Student: The site includes a tryptophan, the bulkiest of side chains, set in a helix next to an arginine. What protein is this?

Tutor: A DUF3703 domain-containing protein from Comamonadaceae, possibly just one domain of it. The binder is a nanobody. All structures here are computed, and every effect on binding comes from calculation rather than experiment.

Student: The target reads: MATDHTRNTYVQLMLGFSQSVGQDHELRWAWLMAAHIVGQQNSGLHWRSHIAMLRFALKTRDYPEAAGQLMRLSLVPLGHLAGRLPAGNHGRATVSAFTPMPVDPSLGELISQAHQKER

The starting nanobody, numbered sequentially rather than by an antibody scheme, reads: EVQLVESGGGLVQPGGSLRLSCTTSTSLSSFDVMGWYRQAPGKQRELVASILSSGSTNYADSMKGRFTISRDNARNTVFLEMNNLTTEDTAVYYCNAHDLLSIWPPQEYWGQGTQVTVSS

Backbone model:
Amino acid sequence: MATDHTRNTYVQLMLGFSQSVGQDHELRWAWLMAAHIVGQQNSGLHWRSHIAMLRFALKTRDYPEAAGQLMRLSLVPLGHLAGRLPAGNHGRATVSAFTPMPVDPSLGELISQAHQKER
Amino acid sequence: EVQLVESGGGLVQPGGSLRLSCTTSTSLSSFDVMGWYRQAPGKQRELVASILSSGSTNYADSMKGRFTISRDNARNTVFLEMNNLTTEDTAVYYCNAHDLLSIWPPQEYWGQGTQVTVSS
């Protein structure tokens, strides 16, 4: 289950996404990717992050991304059962679901700001 | 159907204070975040303050220190206390609630707005 800090940081990032309507799609994706990085260690938040990405991909008619998000939704339970949750993975279909990655500095800044607002 | 009803707006002189209330038709626990936005004539709607279900608060930088958001779960009400008001704070203030973590389409709810006018 998510800690209060993890859940609240995740909510702060999703609030940033909801408030970015009308802005560039790459900025909007940055909010979702940051939320995935924060939430992926919690199975409920992890699953929710992929649903949000799927919904956004469908709304923006990015069907290859949407197909990848459907695949990632099916992999969430397996990743949690197997203990294979790759640190730093931003959750987009453009990377492997199992690849650990360094957190992009721009995403790290969003996460740090959300974490500070949580305090 | 979720309904948000704002009250407490009005005319106030510069330096004055005002408290806005937003009463919801459902339990506040139904929402992940609630908040206040404002829209001045000819400007886009902007965030003023938000409060998460955990009690954590956010403020737009220009409001920090002057405005306080709070909530009363027993009364299904969210408050915005505004102090040290200036004419720049004149706007329609809207209550907002959002179920951000919903696995179904997240829904955002808005009140009808309450006018705050700051003038001498």
């Amino acid at each position: 289950m998510a800690t209060d800090h993890t859940r609240n940081t995740y909510v702060q990032l999703m609030l940033g996404f909801s408030q970015s309507v009308g802005q560039d799609h790459e900025l909007r994706w940055a909010w979702l990717m940051a939320a995935h990085i924060v939430g992926q260690q919690n199975s409920g938040l992890h699953w929710r992050s992929h649903i949000a990405m799927l919904r956004f991909a469908l709304k923006t008619r990015d069907y290859p991304e949407a197909a990848g998000q459907l695949m990632r939704l099916s992999l969430v339970p397996l990743g949690h059962l197997a203990g294979r949750l790759p640190a730093g993975n931003h959750g987009r279909a453009t990377v492997s679901a199992f690849t650990p990655m360094p957190v992009d500095p721009s995403l790290g800044e969003l996460i740090s700001q959300a974490h500070q607002k949580e305090r | 159907e979720v309904q948000l009803v704002e009250s407490g707006g009005g005319l106030v002189q510069p330096g004055g204070s005002l408290r806005l209330s937003c009463t919801t038709s459902t339990s506040l626990s139904s929402f992940d975040v609630m908040g206040w936005y404002r829209q001045a004539p000819g400007k886009q709607r902007e965030l003023v303050a938000s409060i998460l279900s955990s009690g954590s608060t956010n403020y737009a930088d220009s409001m920090k220190g002057r405005f306080t958001i709070s909530r009363d779960n027993a009364r299904n009400t969210v408050f915005l206390e505004m102090n040290n008001l200036t004419t720049e704070d004149t706007a329609v203030y809207y209550c907002n609630a959002h179920d951000l973590l919903s696995i179904w389409p997240p829904q955002e709810y808005w009140g009808q707005g309450t006018q705050v006018t700051v003038s001498s």

Each step alters the best nanobody so far, the parent sequence. What does p.Asp32Glu do in CDR1?

Tutor: It is predicted to be damaging. The acidic side chain gets longer, but neither version docks reliably, so contacts cannot tell us why.

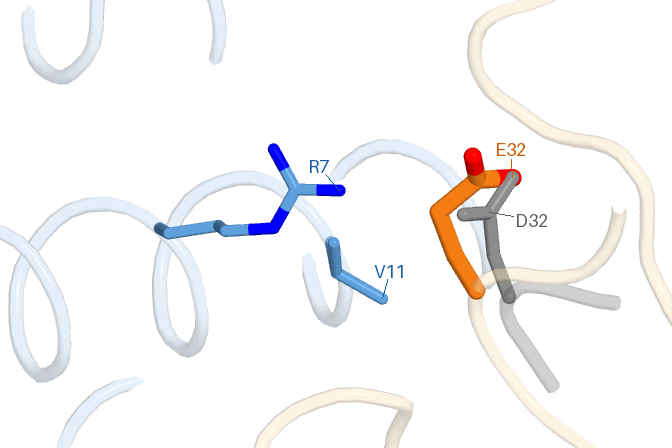
Close-up of p.Asp32Glu with target Arg7 and Val11, showing the old side chain in gray, the new in orange and target residues in blue. Dashes in these pictures mark polar contacts in a single prediction; the discussion ignores those that don't recur across predictions.

Student: What about p.Leu52Ile/p.Ser54Val in CDR2?

Tutor: That nanobody is less likely to bind, by the model. Both new residues are hydrophobic and branch near the backbone, but the placement stays too uncertain to interpret.

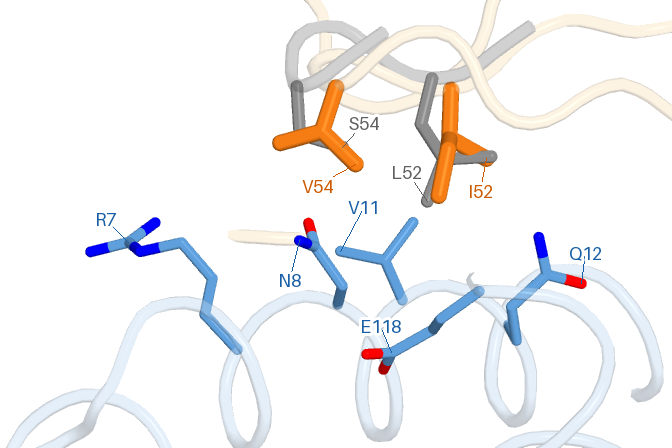
The p.Leu52Ile/p.Ser54Val changes with target Asn8, Val11 and Gln12.

Student: And p.Leu101Phe in CDR3?

Tutor: It is expected to reduce affinity. An aromatic ring replaces leucine, with no dependable contacts to compare.

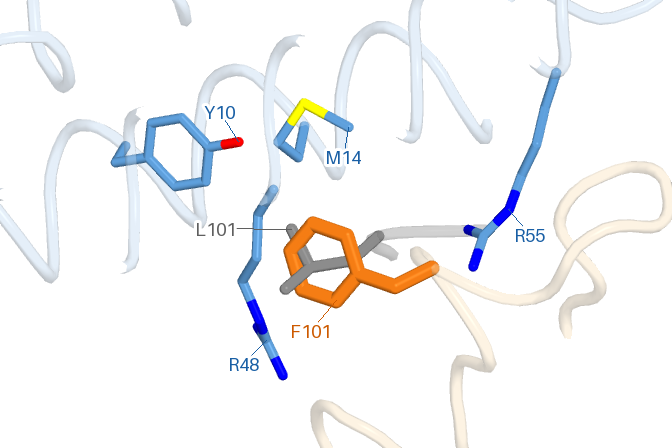
The p.Leu101Phe change with target Tyr10, Met14 and Arg48, the old binder laid onto the new pose.

Student: How does p.Leu101Tyr/p.Ile103Gln fare?

Tutor: The pair is predicted to be damaging. CDR3 becomes more polar, and docking remains unresolved. The starting sequence is still the parent.

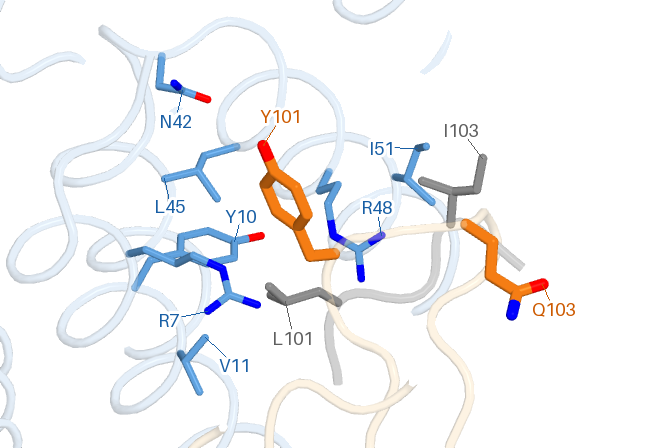
The p.Leu101Tyr/p.Ile103Gln changes with target Tyr10, Arg48 and Ile51.

Student: What happens with p.Ser50Gln in CDR2?

Tutor: It is predicted to be advantageous, and joins the parent sequence. The nanobody now has a credible placement, with its Gln50 hydrogen-bonded to target Gln12. Glutamine's longer reach probably allows a bond that serine cannot make.

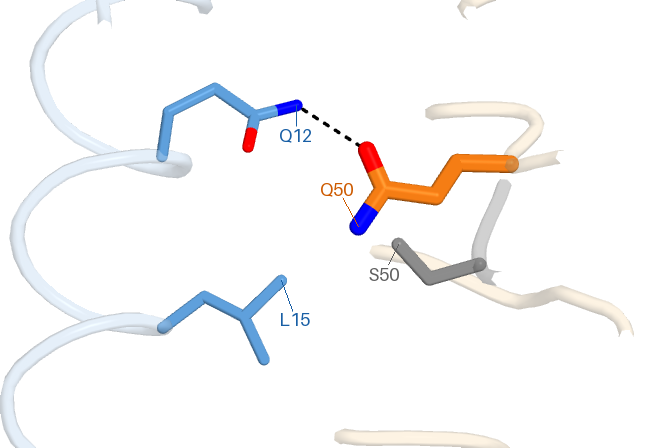
The p.Ser50Gln change with target Gln12 and Leu15.

Student: On that parent, what does p.Leu52Phe/p.Ser56Arg do?

Tutor: It is expected to reduce affinity sharply. In the parent, Leu52 rests against target Asn8 and Val11, while Ser56 grazes Asn8, Glu118 and Arg119. With both enlarged, the placement becomes unreliable. Crowding is plausible, but neither change is isolated.

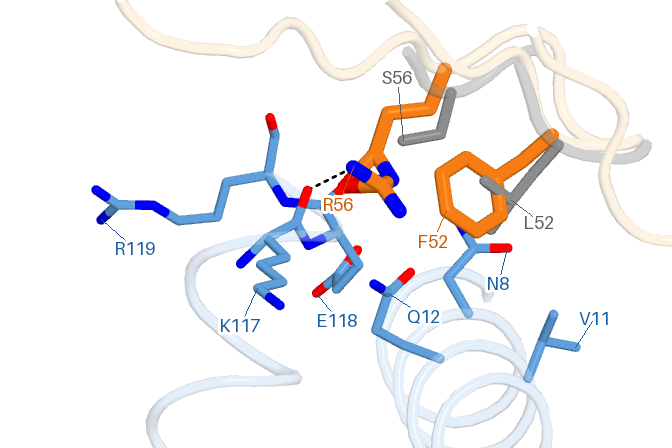
The p.Leu52Phe/p.Ser56Arg changes with target Asn8, Val11, Glu118 and Arg119.

Student: And p.His98Ile in CDR3?

Tutor: Binding is less likely, by the model. His98 lies against target Leu15, and with isoleucine the docking is uncertain. Histidine's flat shape or polarity may matter, since a more hydrophobic residue does not help.

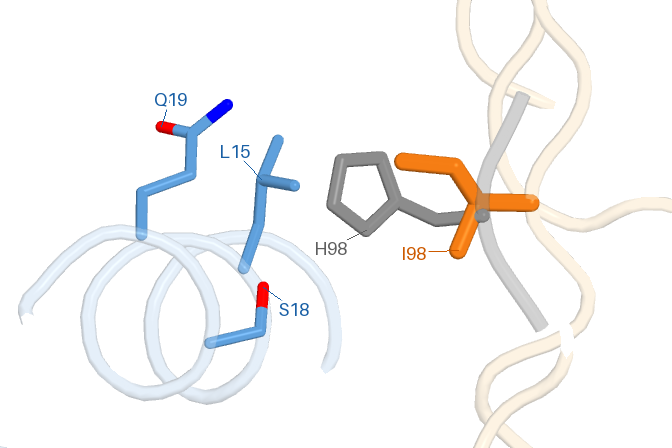
The p.His98Ile change with target Leu15, Ser18 and Gln19.

Student: What about p.Asp32Glu/p.Leu52Phe?

Tutor: It is predicted to be damaging. The parent's Asp32 brushes target Val11, which Leu52 also contacts. Two larger residues may crowd that spot, though the variant has no trustworthy placement to confirm it.

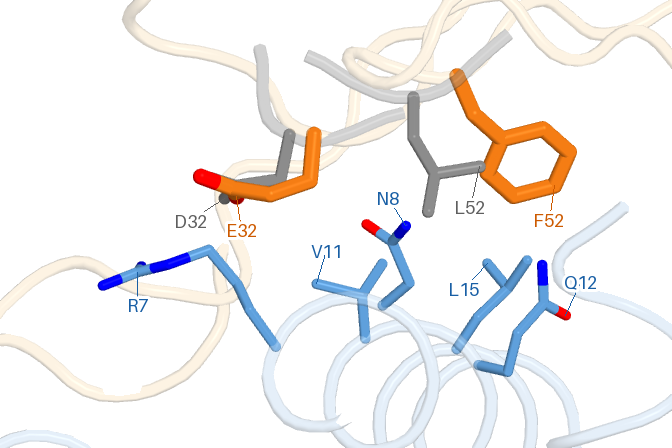
The p.Asp32Glu/p.Leu52Phe changes with target Asn8, Val11 and Leu15.

Student: And p.Asp32Glu/p.Ser56Arg?

Tutor: That is expected to reduce affinity greatly. Both original residues make only glancing contact, yet the docking becomes doubtful. Both steps containing Arg56 show large predicted losses, suggesting that it suits this parent poorly.

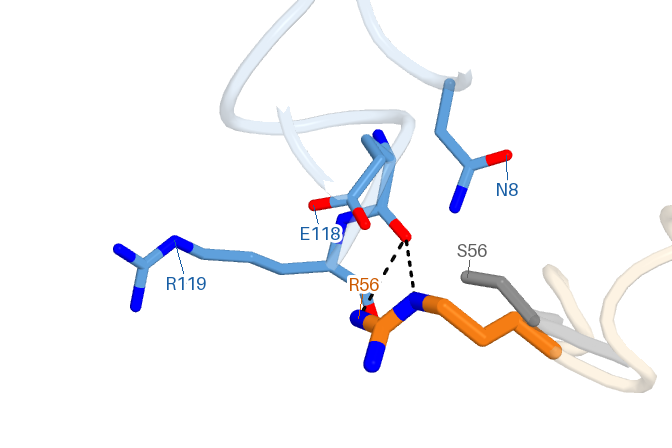
The p.Ser56Arg change with target Asn8, Glu118 and Arg119.

Student: How does p.Ser53Ile/p.Ser54Thr fare in CDR2?

Tutor: It is less likely to bind, by the model. Position 53 has no consistent contact either way. Thr54 keeps serine's hydrogen bond to target Asn8 and adds contact with Asp4. Binder Asp32 settles against Val11, but binder Ile103 loses Ile51. That loss may outweigh the gains, though the contacts do not settle it.

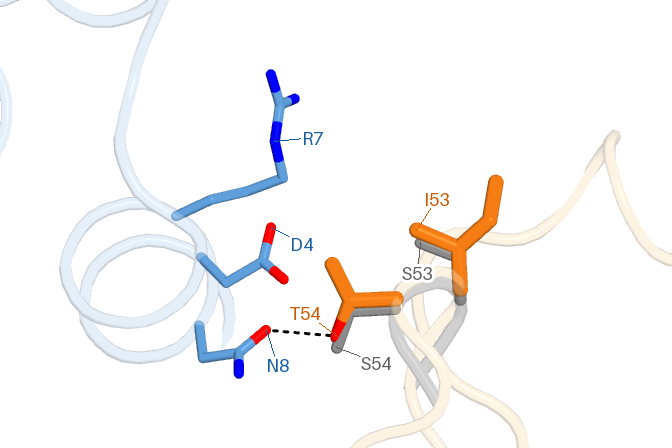
The p.Ser53Ile/p.Ser54Thr changes with target Asp4, Arg7 and Asn8.

Student: What does p.Thr57Asn/p.Leu101Phe do?

Tutor: It is predicted to be damaging. Thr57 only skims target Lys117 and Arg119, whereas Leu101 nestles against Arg7, Tyr10 and Val11, its backbone hydrogen-bonded to Arg48. The variant docks unreliably. Phe101 also fares poorly alone in the starting sequence, so this niche may prefer leucine's shape.

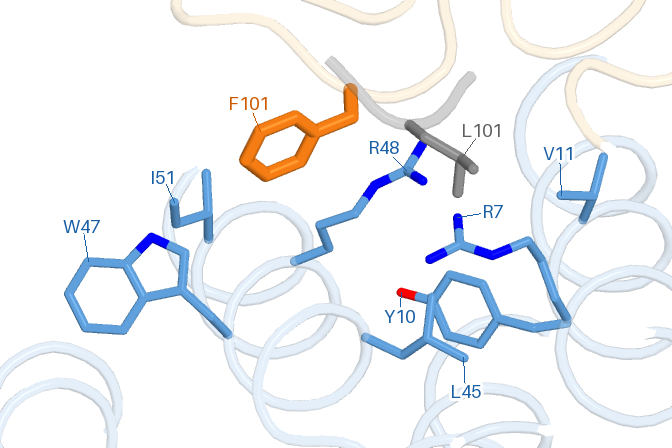
The p.Leu101Phe change with target Arg7, Tyr10, Val11 and Arg48.

Student: And p.Ser56Ile alone?

Tutor: It is expected to reduce affinity sharply. Serine's light contact with target Asn8, Glu118 and Arg119 gives way to an uncertain placement. In this parent, those polar neighbors seem to favor something small.

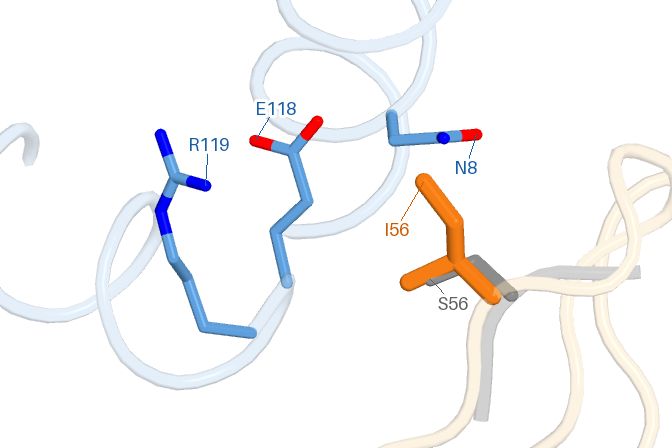
The p.Ser56Ile change with target Asn8, Glu118 and Arg119.

Student: What about p.Ser54Leu/p.Leu100Ile?

Tutor: The pair makes binding less likely, by the model. Leucine at 54 lacks serine's hydroxyl for bonding to target Asn8, and isoleucine reshapes a CDR3 residue that lies against Met14 and Leu15. Either could account for the unsettled docking.

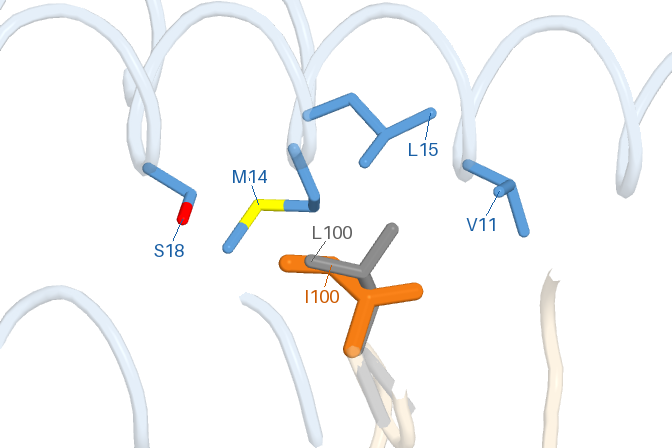
The p.Leu100Ile change with target Val11, Met14 and Leu15.

Student: And p.Ser54Pro/p.Glu108Gln?

Tutor: It is predicted to be severely damaging, with no credible placement. Proline removes the hydroxyl that can bond to target Asn8 and constrains the CDR2 backbone. Glu108, in CDR3, only brushes target Gln19, so I suspect the proline, without proof.

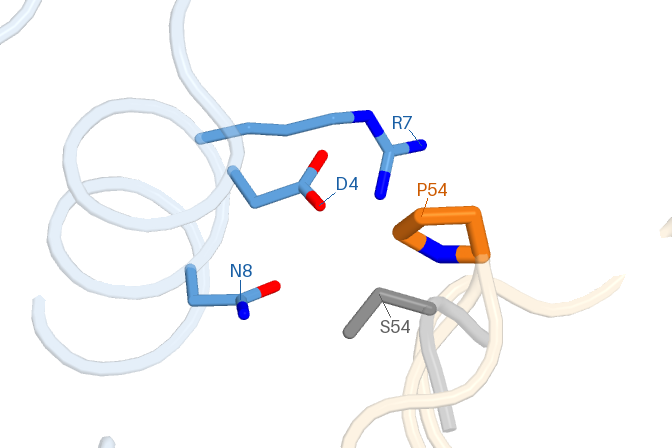
The p.Ser54Pro change with target Asp4, Arg7 and Asn8.

Student: How does p.Asn58Ser/p.Pro105Val fare?

Tutor: It is predicted to be tolerated, with no clear gain, so the parent stays. Ser58 keeps asparagine's contact with target Lys117. In CDR3, Val105 has less contact with Arg55 than proline does, but Pro106 takes that up. Meanwhile binder Leu52 loses Val11 and His98 loses Leu15. The exchanges apparently balance.

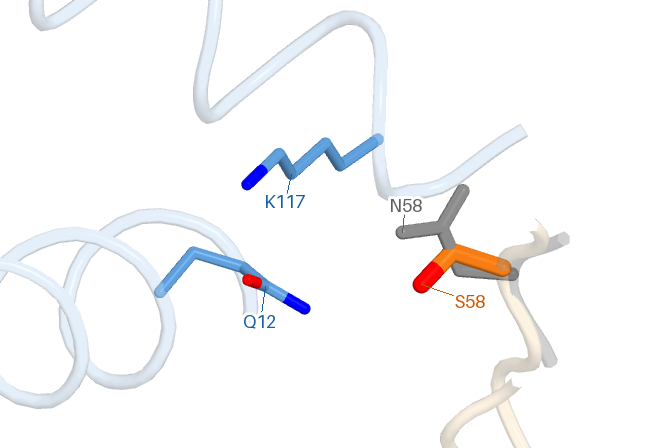
The p.Asn58Ser change with target Gln12 and Lys117.

Student: What happens with p.Leu52Ser/p.Ser56Tyr?

Tutor: It is expected to reduce affinity, and the docking becomes doubtful. Serine offers less surface to target Asn8 and Val11, while tyrosine adds bulk near Glu118 and Arg119. Either might be responsible.

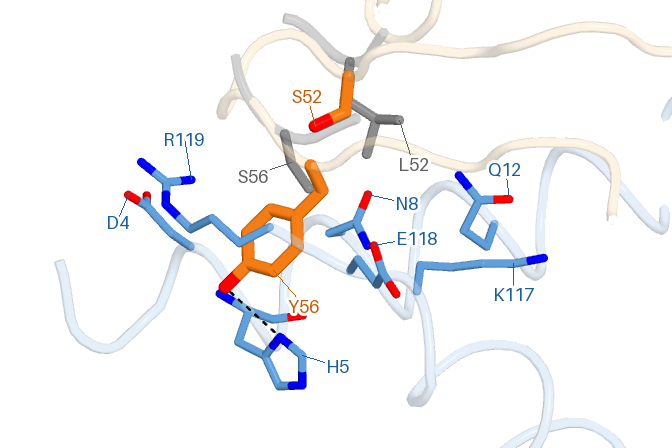
The p.Leu52Ser/p.Ser56Tyr changes with target Asn8, Val11, Glu118 and Arg119.

Student: And p.Asp32Glu/p.Leu52Ala?

Tutor: Binding is far less likely, by the model, and no placement is dependable. Alanine probably cannot cover target Asn8 and Val11 as leucine does. However, Glu32 appears only in unfavorable steps, so it may contribute too.

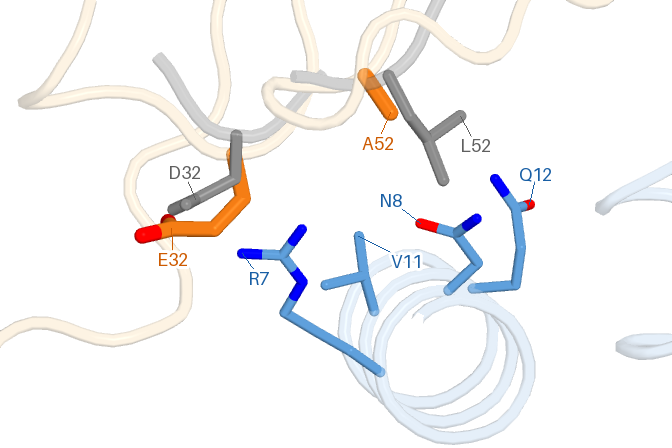
The p.Asp32Glu/p.Leu52Ala changes with target Arg7, Asn8 and Val11.

Student: What about p.Leu52Phe/p.Pro105Gly?

Tutor: It is expected to enhance affinity greatly, and both changes enter the parent sequence. The nanobody shifts on the target. Phe52 lies against Leu15 instead of Asn8 and Val11. Gly105 lightly touches Ile51, Ala52 and Arg55, where proline presses on Arg55.

Elsewhere, binder Asp32 settles against Val11, Pro106 meets Met14, and the Ile103 backbone hydrogen-bonds to target Trp47. The shift costs the hydrogen bonds from Gln50 to Gln12 and Ser54 to Asn8, plus Asn58's contact with Lys117. Since Phe52 fares poorly in its other pairings, glycine's flexibility may permit a fit that suits the ring, but no step tests Gly105 alone.

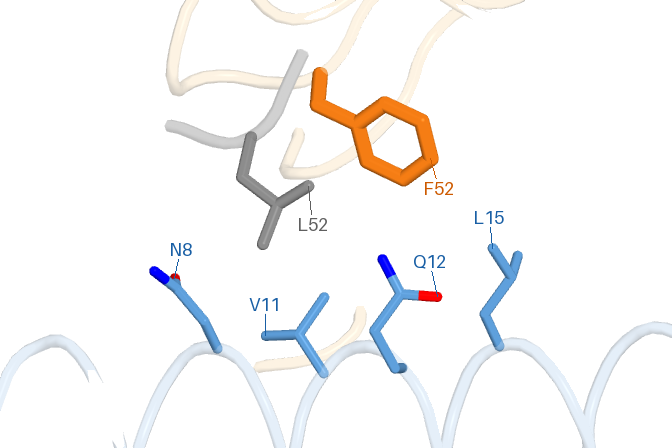
The p.Leu52Phe change with target Asn8, Val11, Gln12 and Leu15.

Student: On that parent, what does p.Ser56Arg/p.Gln107Glu do?

Tutor: It is predicted to be advantageous, and both changes are kept. Ser56 has no consistent contact in this parent, while Arg56 reaches the backbone of target Lys117 with a hydrogen bond. In CDR3, Gln107 only grazes target Arg55, but negatively charged Glu107 forms a salt bridge with it. The shifted placement may be why arginine now fits, though the credit cannot be divided.

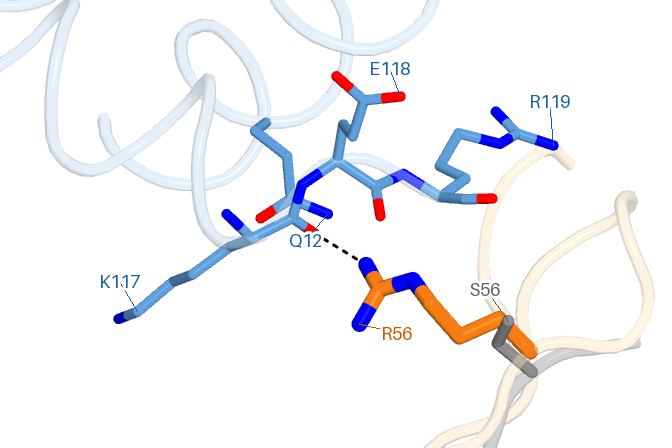
The p.Ser56Arg change with target Lys117, Glu118 and Arg119.

Student: Which design is best overall?

Tutor: The one carrying p.Ser50Gln/p.Leu52Phe/p.Ser56Arg/p.Pro105Gly/p.Gln107Glu. It is far more likely to bind than the start, by the model, although confidence in its interface is only moderate.

Its sequence is: EVQLVESGGGLVQPGGSLRLSCTTSTSLSSFDVMGWYRQAPGKQRELVAQIFSSGRTNYADSMKGRFTISRDNARNTVFLEMNNLTTEDTAVYYCNAHDLLSIWGPEEYWGQGTQVTVSS

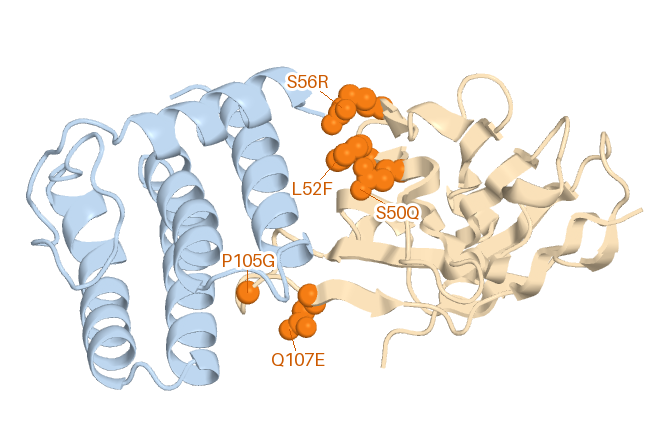
The whole final complex, with the target pale blue, the binder pale orange and side chains that differ from the start as orange spheres.

Student: So what does this target want from a binder?

Tutor: The predictions favor covering the helical patch around its Val11, Met14 and Leu15, largely with hydrophobic side chains. Binder Leu100 contacts all three, Val33, Phe52 and His98 meet Leu15, and Asp32 meets Val11. Leu101 sits against target Arg7, Tyr10 and Val11, and Pro106 against Met14, Phe17 and Ala52.

Around that patch, they favor an acid at binder position 107 facing Arg55, a long hydrogen-bond donor at 56 reaching Lys117's backbone, and framework Tyr37 bonding to Gln19. The backbone of binder Leu101, Ile103 and Trp104 bonds to target Arg48, Trp47 and Arg55 respectively, an arrangement that flexible Gly105 may assist.

They disfavor aromatics at binder position 101, isoleucine at 98 and glutamate at 32. Small residues at 52 and replacements for Ser54 also fare poorly, though only tested in pairs. Above all, they disfavor enlarging 52 or 56 regardless of context: Phe52 and Arg56 appear in predicted gains only when Gly105 is present.